# Editing a minibinder against a CinA-like protein

The target is the competence/damage-inducible protein CinA-like protein from Pseudomonadota.

Target sequence: MLVTDAQLQQLATRVAAALSARAWRLVTAESLTGGQIAKVCTDIPGSSAWFDRAFVTYSPQAKQEMLGLSSELLERAGIVSEAVAAAMASAALARSQAEVSIAVTGVAGPGGGSAQTPVGTLCCAWMDRDRLAEKQPPQVETCHFNGDRDQVRRQSVQYSLARLLDILA

Starting binder: KKLSEDEMFLKYAWLLALVRSKGSGEVVKSMDDFFDALEDYADEDPDESDIFEEYLDEMEEEYEE

Every structure and outcome here is a computer prediction, with no experiment to confirm it.

## The first helix and the loop after it

Is p.Phe9Tyr + p.Ala13Trp + p.Leu18Thr likely to harm binding? In the starting binder, our first reference, these positions rest on target Arg76, Leu73 and the Ala94/Leu132 pair, respectively.

Result: Yes, likely very harmful. The variant has no reliable pose. Tryptophan may crowd a small space, or threonine may cover less of a nonpolar patch, but their effects cannot be separated.

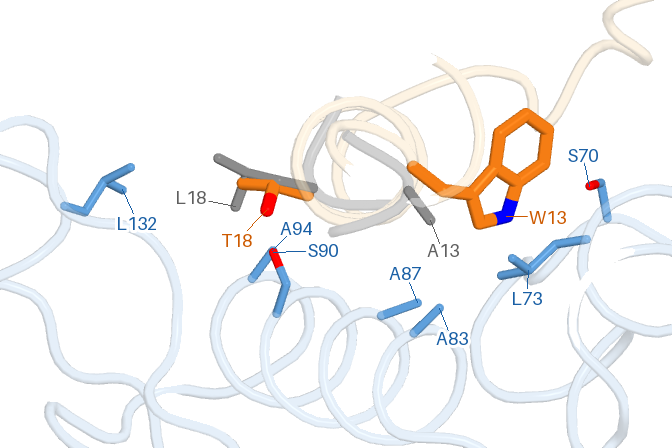
Edits p.Ala13Trp + p.Leu18Thr overlaid on the reference pose near target Leu73, Ala94 and Leu132, with old side chains gray, new ones orange and target residues blue. In every panel, a dashed line is a polar contact in that particular model; the text follows the consensus of the predictions, so the two can differ.

Suppose someone swaps in p.Leu10Asp + p.Ser21Ala. Would that upgrade predicted binding? Binder Leu10 touches target Ala77, while Ser21 packs against and hydrogen-bonds to target Arg95.

Result: No, more of a wash. Binder Asp10 gains a salt bridge to target Arg76 as binder Glu5 loses one, possibly an even trade. The new alanine keeps the packing without the hydrogen bond.

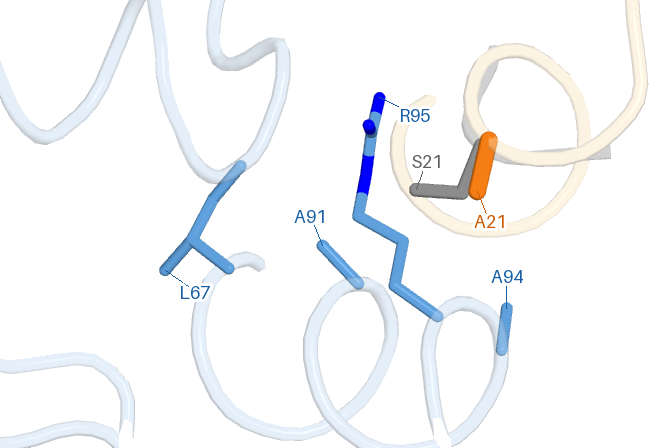
Edit p.Ser21Ala beside target Ala91 and Arg95.

Is p.Arg20Gln + p.Val27Lys predicted to improve on the reference? Binder Arg20 hydrogen-bonds to the backbone of target Gly68; Val27, in the binder's loop, has no stable contact.

Result: No, a large step backward. No dependable pose emerges. Losing arginine's hydrogen bond may contribute, though either edit could be responsible.

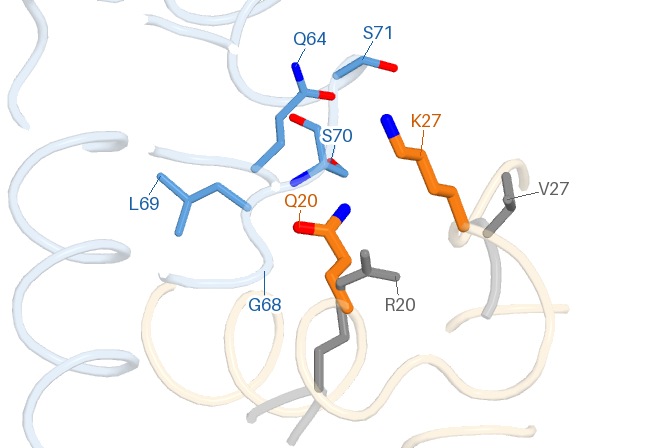
Edits p.Arg20Gln + p.Val27Lys overlaid on the reference pose near target Gly68 and Ser71.

Is the target expected to be bound less tightly after p.Val27Glu? This gives the same noncontacting loop position a negative charge.

Result: No, more tightly in the prediction, and this variant becomes the reference. Glutamate makes no steady target contact here either, so the contacts leave the gain unexplained.

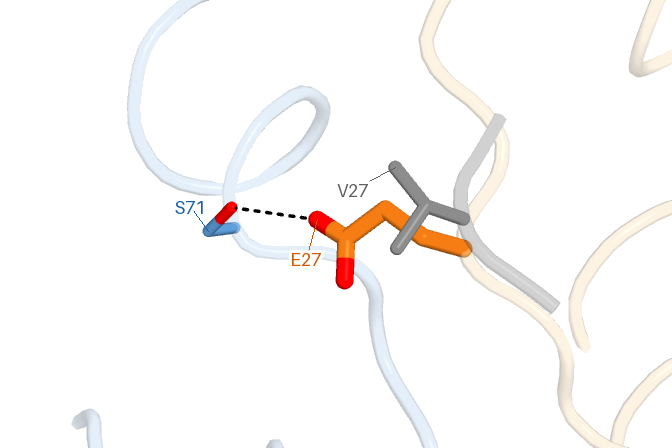
Edit p.Val27Glu near target Ser71.

## Packing along the first and third helices

Judge the p.Leu10Phe + p.Arg20Gln + p.Glu60Lys variant: does predicted binding drop? The original leucine meets target Ala77, the arginine bonds to target Gly68, and the glutamate has no regular partner.

Result: No, it holds steady, and the reference stays. Binder Phe10 spreads across target Leu73, Arg76, Ala77 and Ala83, while binder Phe9 loses target Arg76. The glutamine only grazes the target. Wider packing may offset these losses.

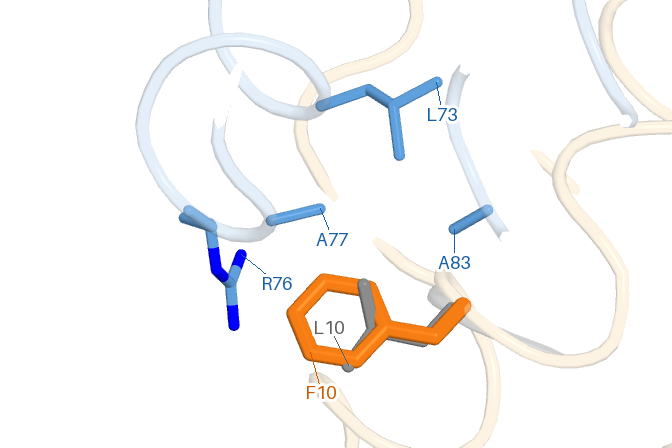
Edit p.Leu10Phe among target Leu73, Arg76, Ala77 and Ala83.

Is p.Phe9Tyr + p.Trp14Val + p.Ser21Gly likely to harm binding? Binder Phe9 and Ser21 meet target Arg76 and Arg95. Binder Trp14 nestles against target Ala86, Ser90, Met127, Pro137 and Pro138.

Result: Yes, likely very harmful. The binder's placement becomes uncertain. Valine probably cannot fill the space left by tryptophan's broad ring, although the other edits may also hurt.

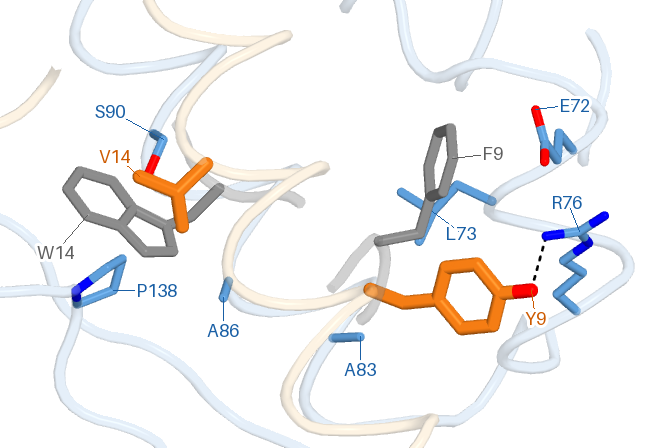
Edits p.Trp14Val + p.Phe9Tyr near target Arg76, Ala86, Ser90 and Pro138.

Suppose p.Ile51Val goes in, shortening a third-helix side chain that leans on target Lys135. Would that upgrade predicted binding?

Result: No, more of a wash. Valine keeps that contact, suggesting isoleucine's extra carbon adds little here. The edit is not retained.

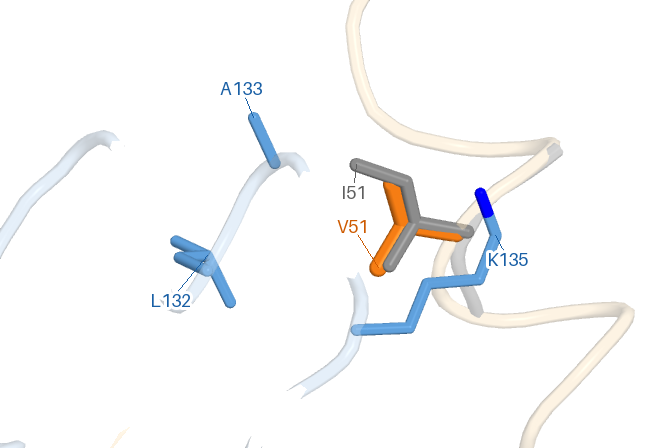
Edit p.Ile51Val beside target Ala133 and Lys135.

Is p.Ala17Ile + p.Leu18Tyr + p.Ile51Val predicted to improve on the reference? The old residues touch target Ala87, Leu132 and Lys135, respectively.

Result: No, a step backward. Binder Ile17 adds contacts with target Gly68, Leu69 and Ala91, the tyrosine hydrogen-bonds to target Arg129, and the valine moves to target Ala133. However, the binder loses its Glu5 salt bridge and Tyr55 hydrogen bond, and its Lys22 approaches target Arg129. Those losses and repulsion between positive charges may outweigh the gains.

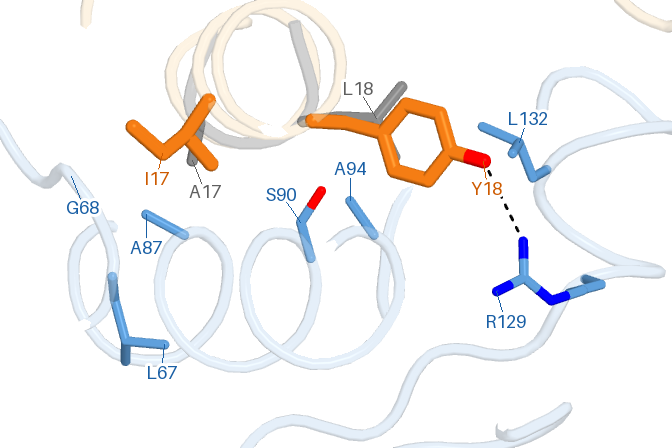
Edits p.Ala17Ile + p.Leu18Tyr near target Ala87, Arg129 and Leu132.

## Contacts around target Gly68, Arg76 and Arg95

Is the target expected to be bound less tightly after p.Arg20Gln alone? This replaces the arginine that bonds to target Gly68.

Result: Yes, far less tightly by prediction, with no convincing pose. Shorter, uncharged glutamine apparently cannot stand in for arginine. Its earlier tolerance alongside p.Leu10Phe + p.Glu60Lys suggests that those edits compensate.

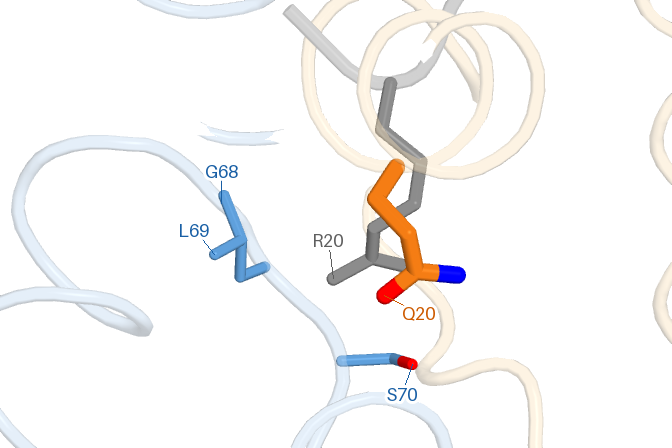
Edit p.Arg20Gln beside target Gly68, Leu69 and Ser70.

Judge p.Ala13Leu + p.Ala17Ser + p.Lys22Tyr: does predicted binding drop? These positions sit against target Leu73, Ala87 and Ala94, respectively.

Result: Yes, it drops sharply. The binder cannot be placed reliably. Added bulk or a hydroxyl may suit these close nonpolar contacts poorly, but no single cause is isolated.

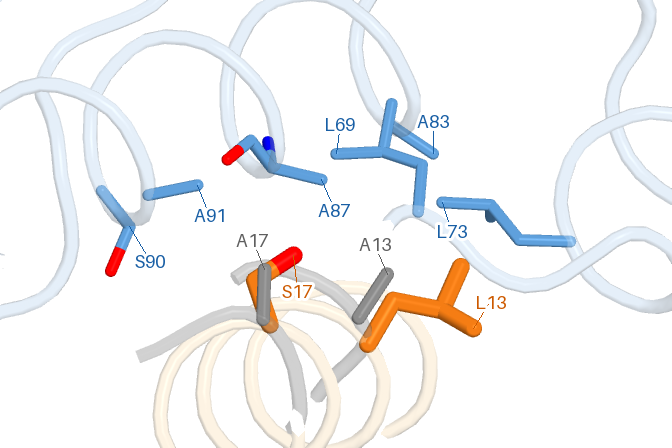
Edits p.Ala13Leu + p.Ala17Ser overlaid on the reference pose near target Leu73 and Ala87.

Is p.Ser21Ala + p.Phe34Met + p.Asp43Glu likely to harm binding? The serine bonds to target Arg95; the other two, in the binder's second helix, lack stable target contacts.

Result: Yes, likely harmful. The pose shifts, Ala21 loses touch with the target, and binder Arg20, Lys22 and Ile51 shed contacts. Since an earlier variant tolerates this alanine, the second-helix edits may act indirectly.

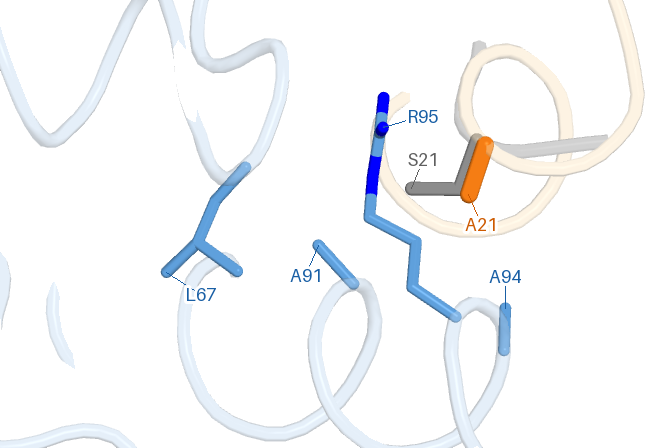
Edit p.Ser21Ala near target Ala94 and Arg95.

Suppose someone swaps in p.Phe9Leu + p.Val28Phe. Would that upgrade predicted binding? Binder Phe9 lies against target Arg76, and the loop valine just brushes target Glu72.

Result: No, a large downgrade, with no trustworthy pose. Leucine may be a poor substitute for a flat ring against arginine, or the bulkier loop residue may interfere.

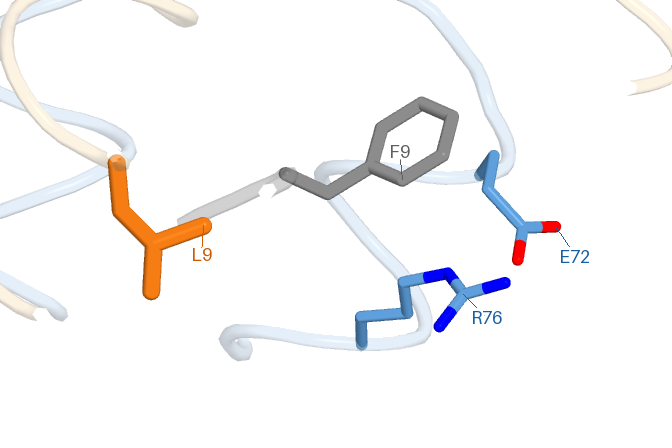
Edit p.Phe9Leu overlaid on the reference pose beside target Glu72 and Arg76.

## The surface from target Ala87 to Lys135

Is p.Leu10Phe + p.Leu18Tyr + p.Ser21Ala predicted to improve on the reference? The old residues contact target Ala77, Leu132 and Arg95, respectively.

Result: Yes, an improvement, and all three edits join the reference. Binder Phe10 covers target Arg76 and Ala77. Binder Tyr18 meets target Ala94 and Leu132 and hydrogen-bonds to target Arg129. Binder Ala21 fits against target Ala91 and Arg95, with a backbone hydrogen bond to the latter. Together, these gains seem to outweigh contacts lost by binder Glu5, Ile51 and Tyr55.

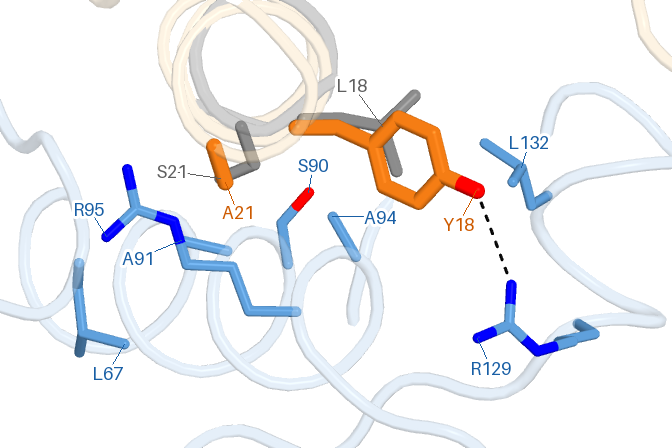
Edits p.Ser21Ala + p.Leu18Tyr among target Ala91, Arg95, Arg129 and Leu132.

Is the target expected to be bound less tightly after p.Ala17Gly + p.Ile51Val? These positions now touch target Ala87 and Ala133.

Result: Yes, less tightly as modelled. Valine keeps its contact, but glycine only skims the surface. Losing alanine's methyl group may cost packing or helix stability in this setting, though neither edit is tested alone here.

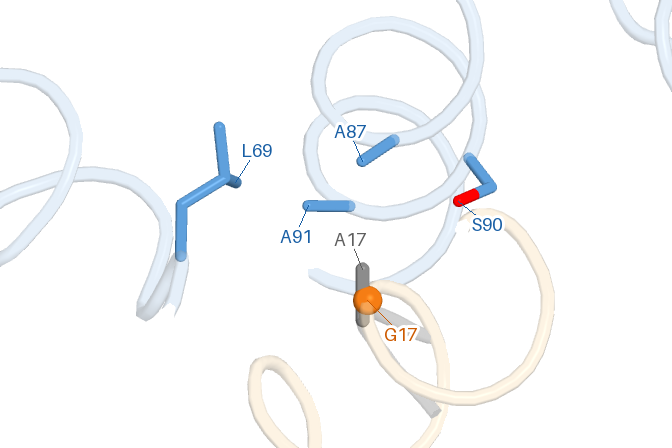
Edit p.Ala17Gly facing target Ala87, Ser90 and Ala91.

Judge p.Tyr18Phe: does predicted binding drop? The tyrosine touches target Ala94 and Leu132 and bonds to target Arg129.

Result: Yes, it drops. The ring still packs, now also against target Ser90, but the hydrogen bond disappears and binder Lys22 nears target Arg129. Only a hydroxyl is removed, suggesting that this charged edge favors a polar tip.

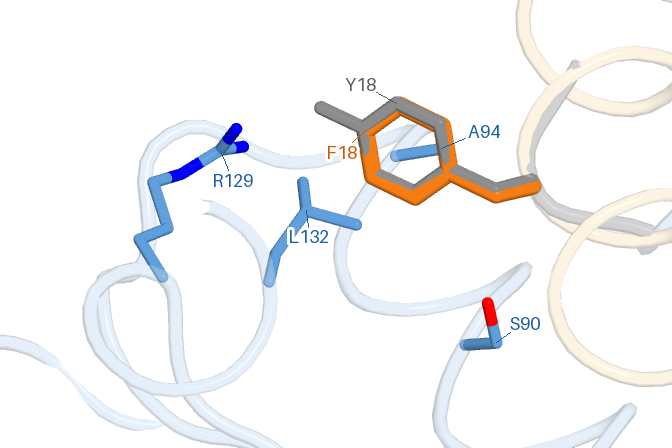
Edit p.Tyr18Phe beside target Ala94, Arg129 and Leu132.

Is p.Ala17Gly + p.Tyr55Leu likely to harm binding? The alanine rests on target Ala87. The tyrosine touches target Leu132 and Lys135, hydrogen-bonding to the former's backbone.

Result: No, likely beneficial, and both edits are kept. Binder Leu55 still meets target Lys135, while the glycine makes only glancing contact. Binder Glu5 regains its salt bridge, and binder Phe10 reaches target Ala83. Given glycine's earlier showing, leucine may help the binder settle differently, but it is never tested alone.

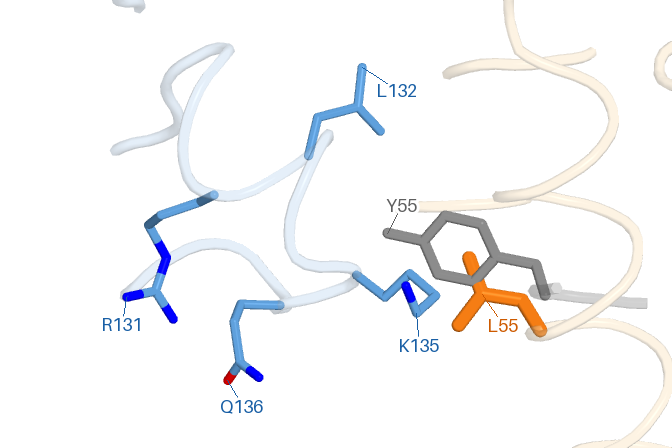
Edit p.Tyr55Leu near target Leu132 and Lys135.

## What the target favors

The best design carries p.Leu10Phe + p.Ala17Gly + p.Leu18Tyr + p.Ser21Ala + p.Val27Glu + p.Tyr55Leu, and its predicted binding is far better than the starting binder's.

Final sequence: KKLSEDEMFFKYAWLLGYVRAKGSGEEVKSMDDFFDALEDYADEDPDESDIFEELLDEMEEEYEE

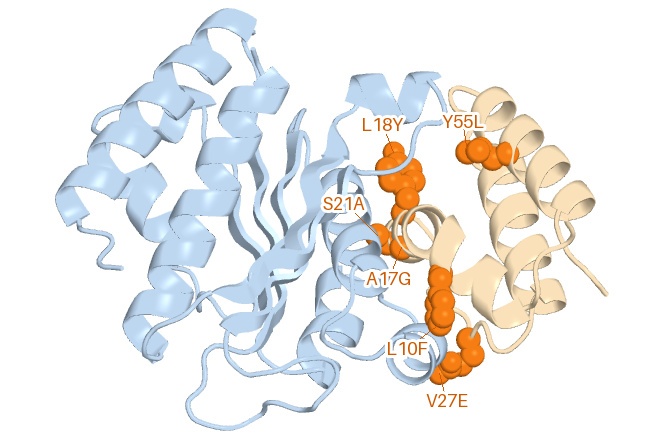
The final complex, with the target pale blue, the binder pale orange and changed side chains as orange spheres.

The predictions favor an aromatic face on the binder's first helix: Phe9 and Phe10 around target Arg76, Trp14 against target Met127, Pro137 and Pro138, and Tyr18 over target Ala94 and Leu132. Tyrosine beats phenylalanine there, although its hydrogen bond is not evident in the final complex. Small residues at binder positions 13, 17 and 21 complete that face.

Polar contacts surround it. Binder Glu5 and Asp6 pair with target Arg76, binder Arg20 bonds to target Gly68, and binder Glu54 pairs with target Lys135, which also meets the binder's nonpolar Ile51 and Leu55. Glutamate is favored at binder position 27 and ultimately hydrogen-bonds to target Ser71.

The predictions argue most directly against an uncompensated glutamine at binder position 20 and against removing the hydroxyl at 18. Combined edits suggest, less certainly, avoiding a small residue at 14, bulk at 13 or 17, replacements for Phe9, and positive charge near target Arg129.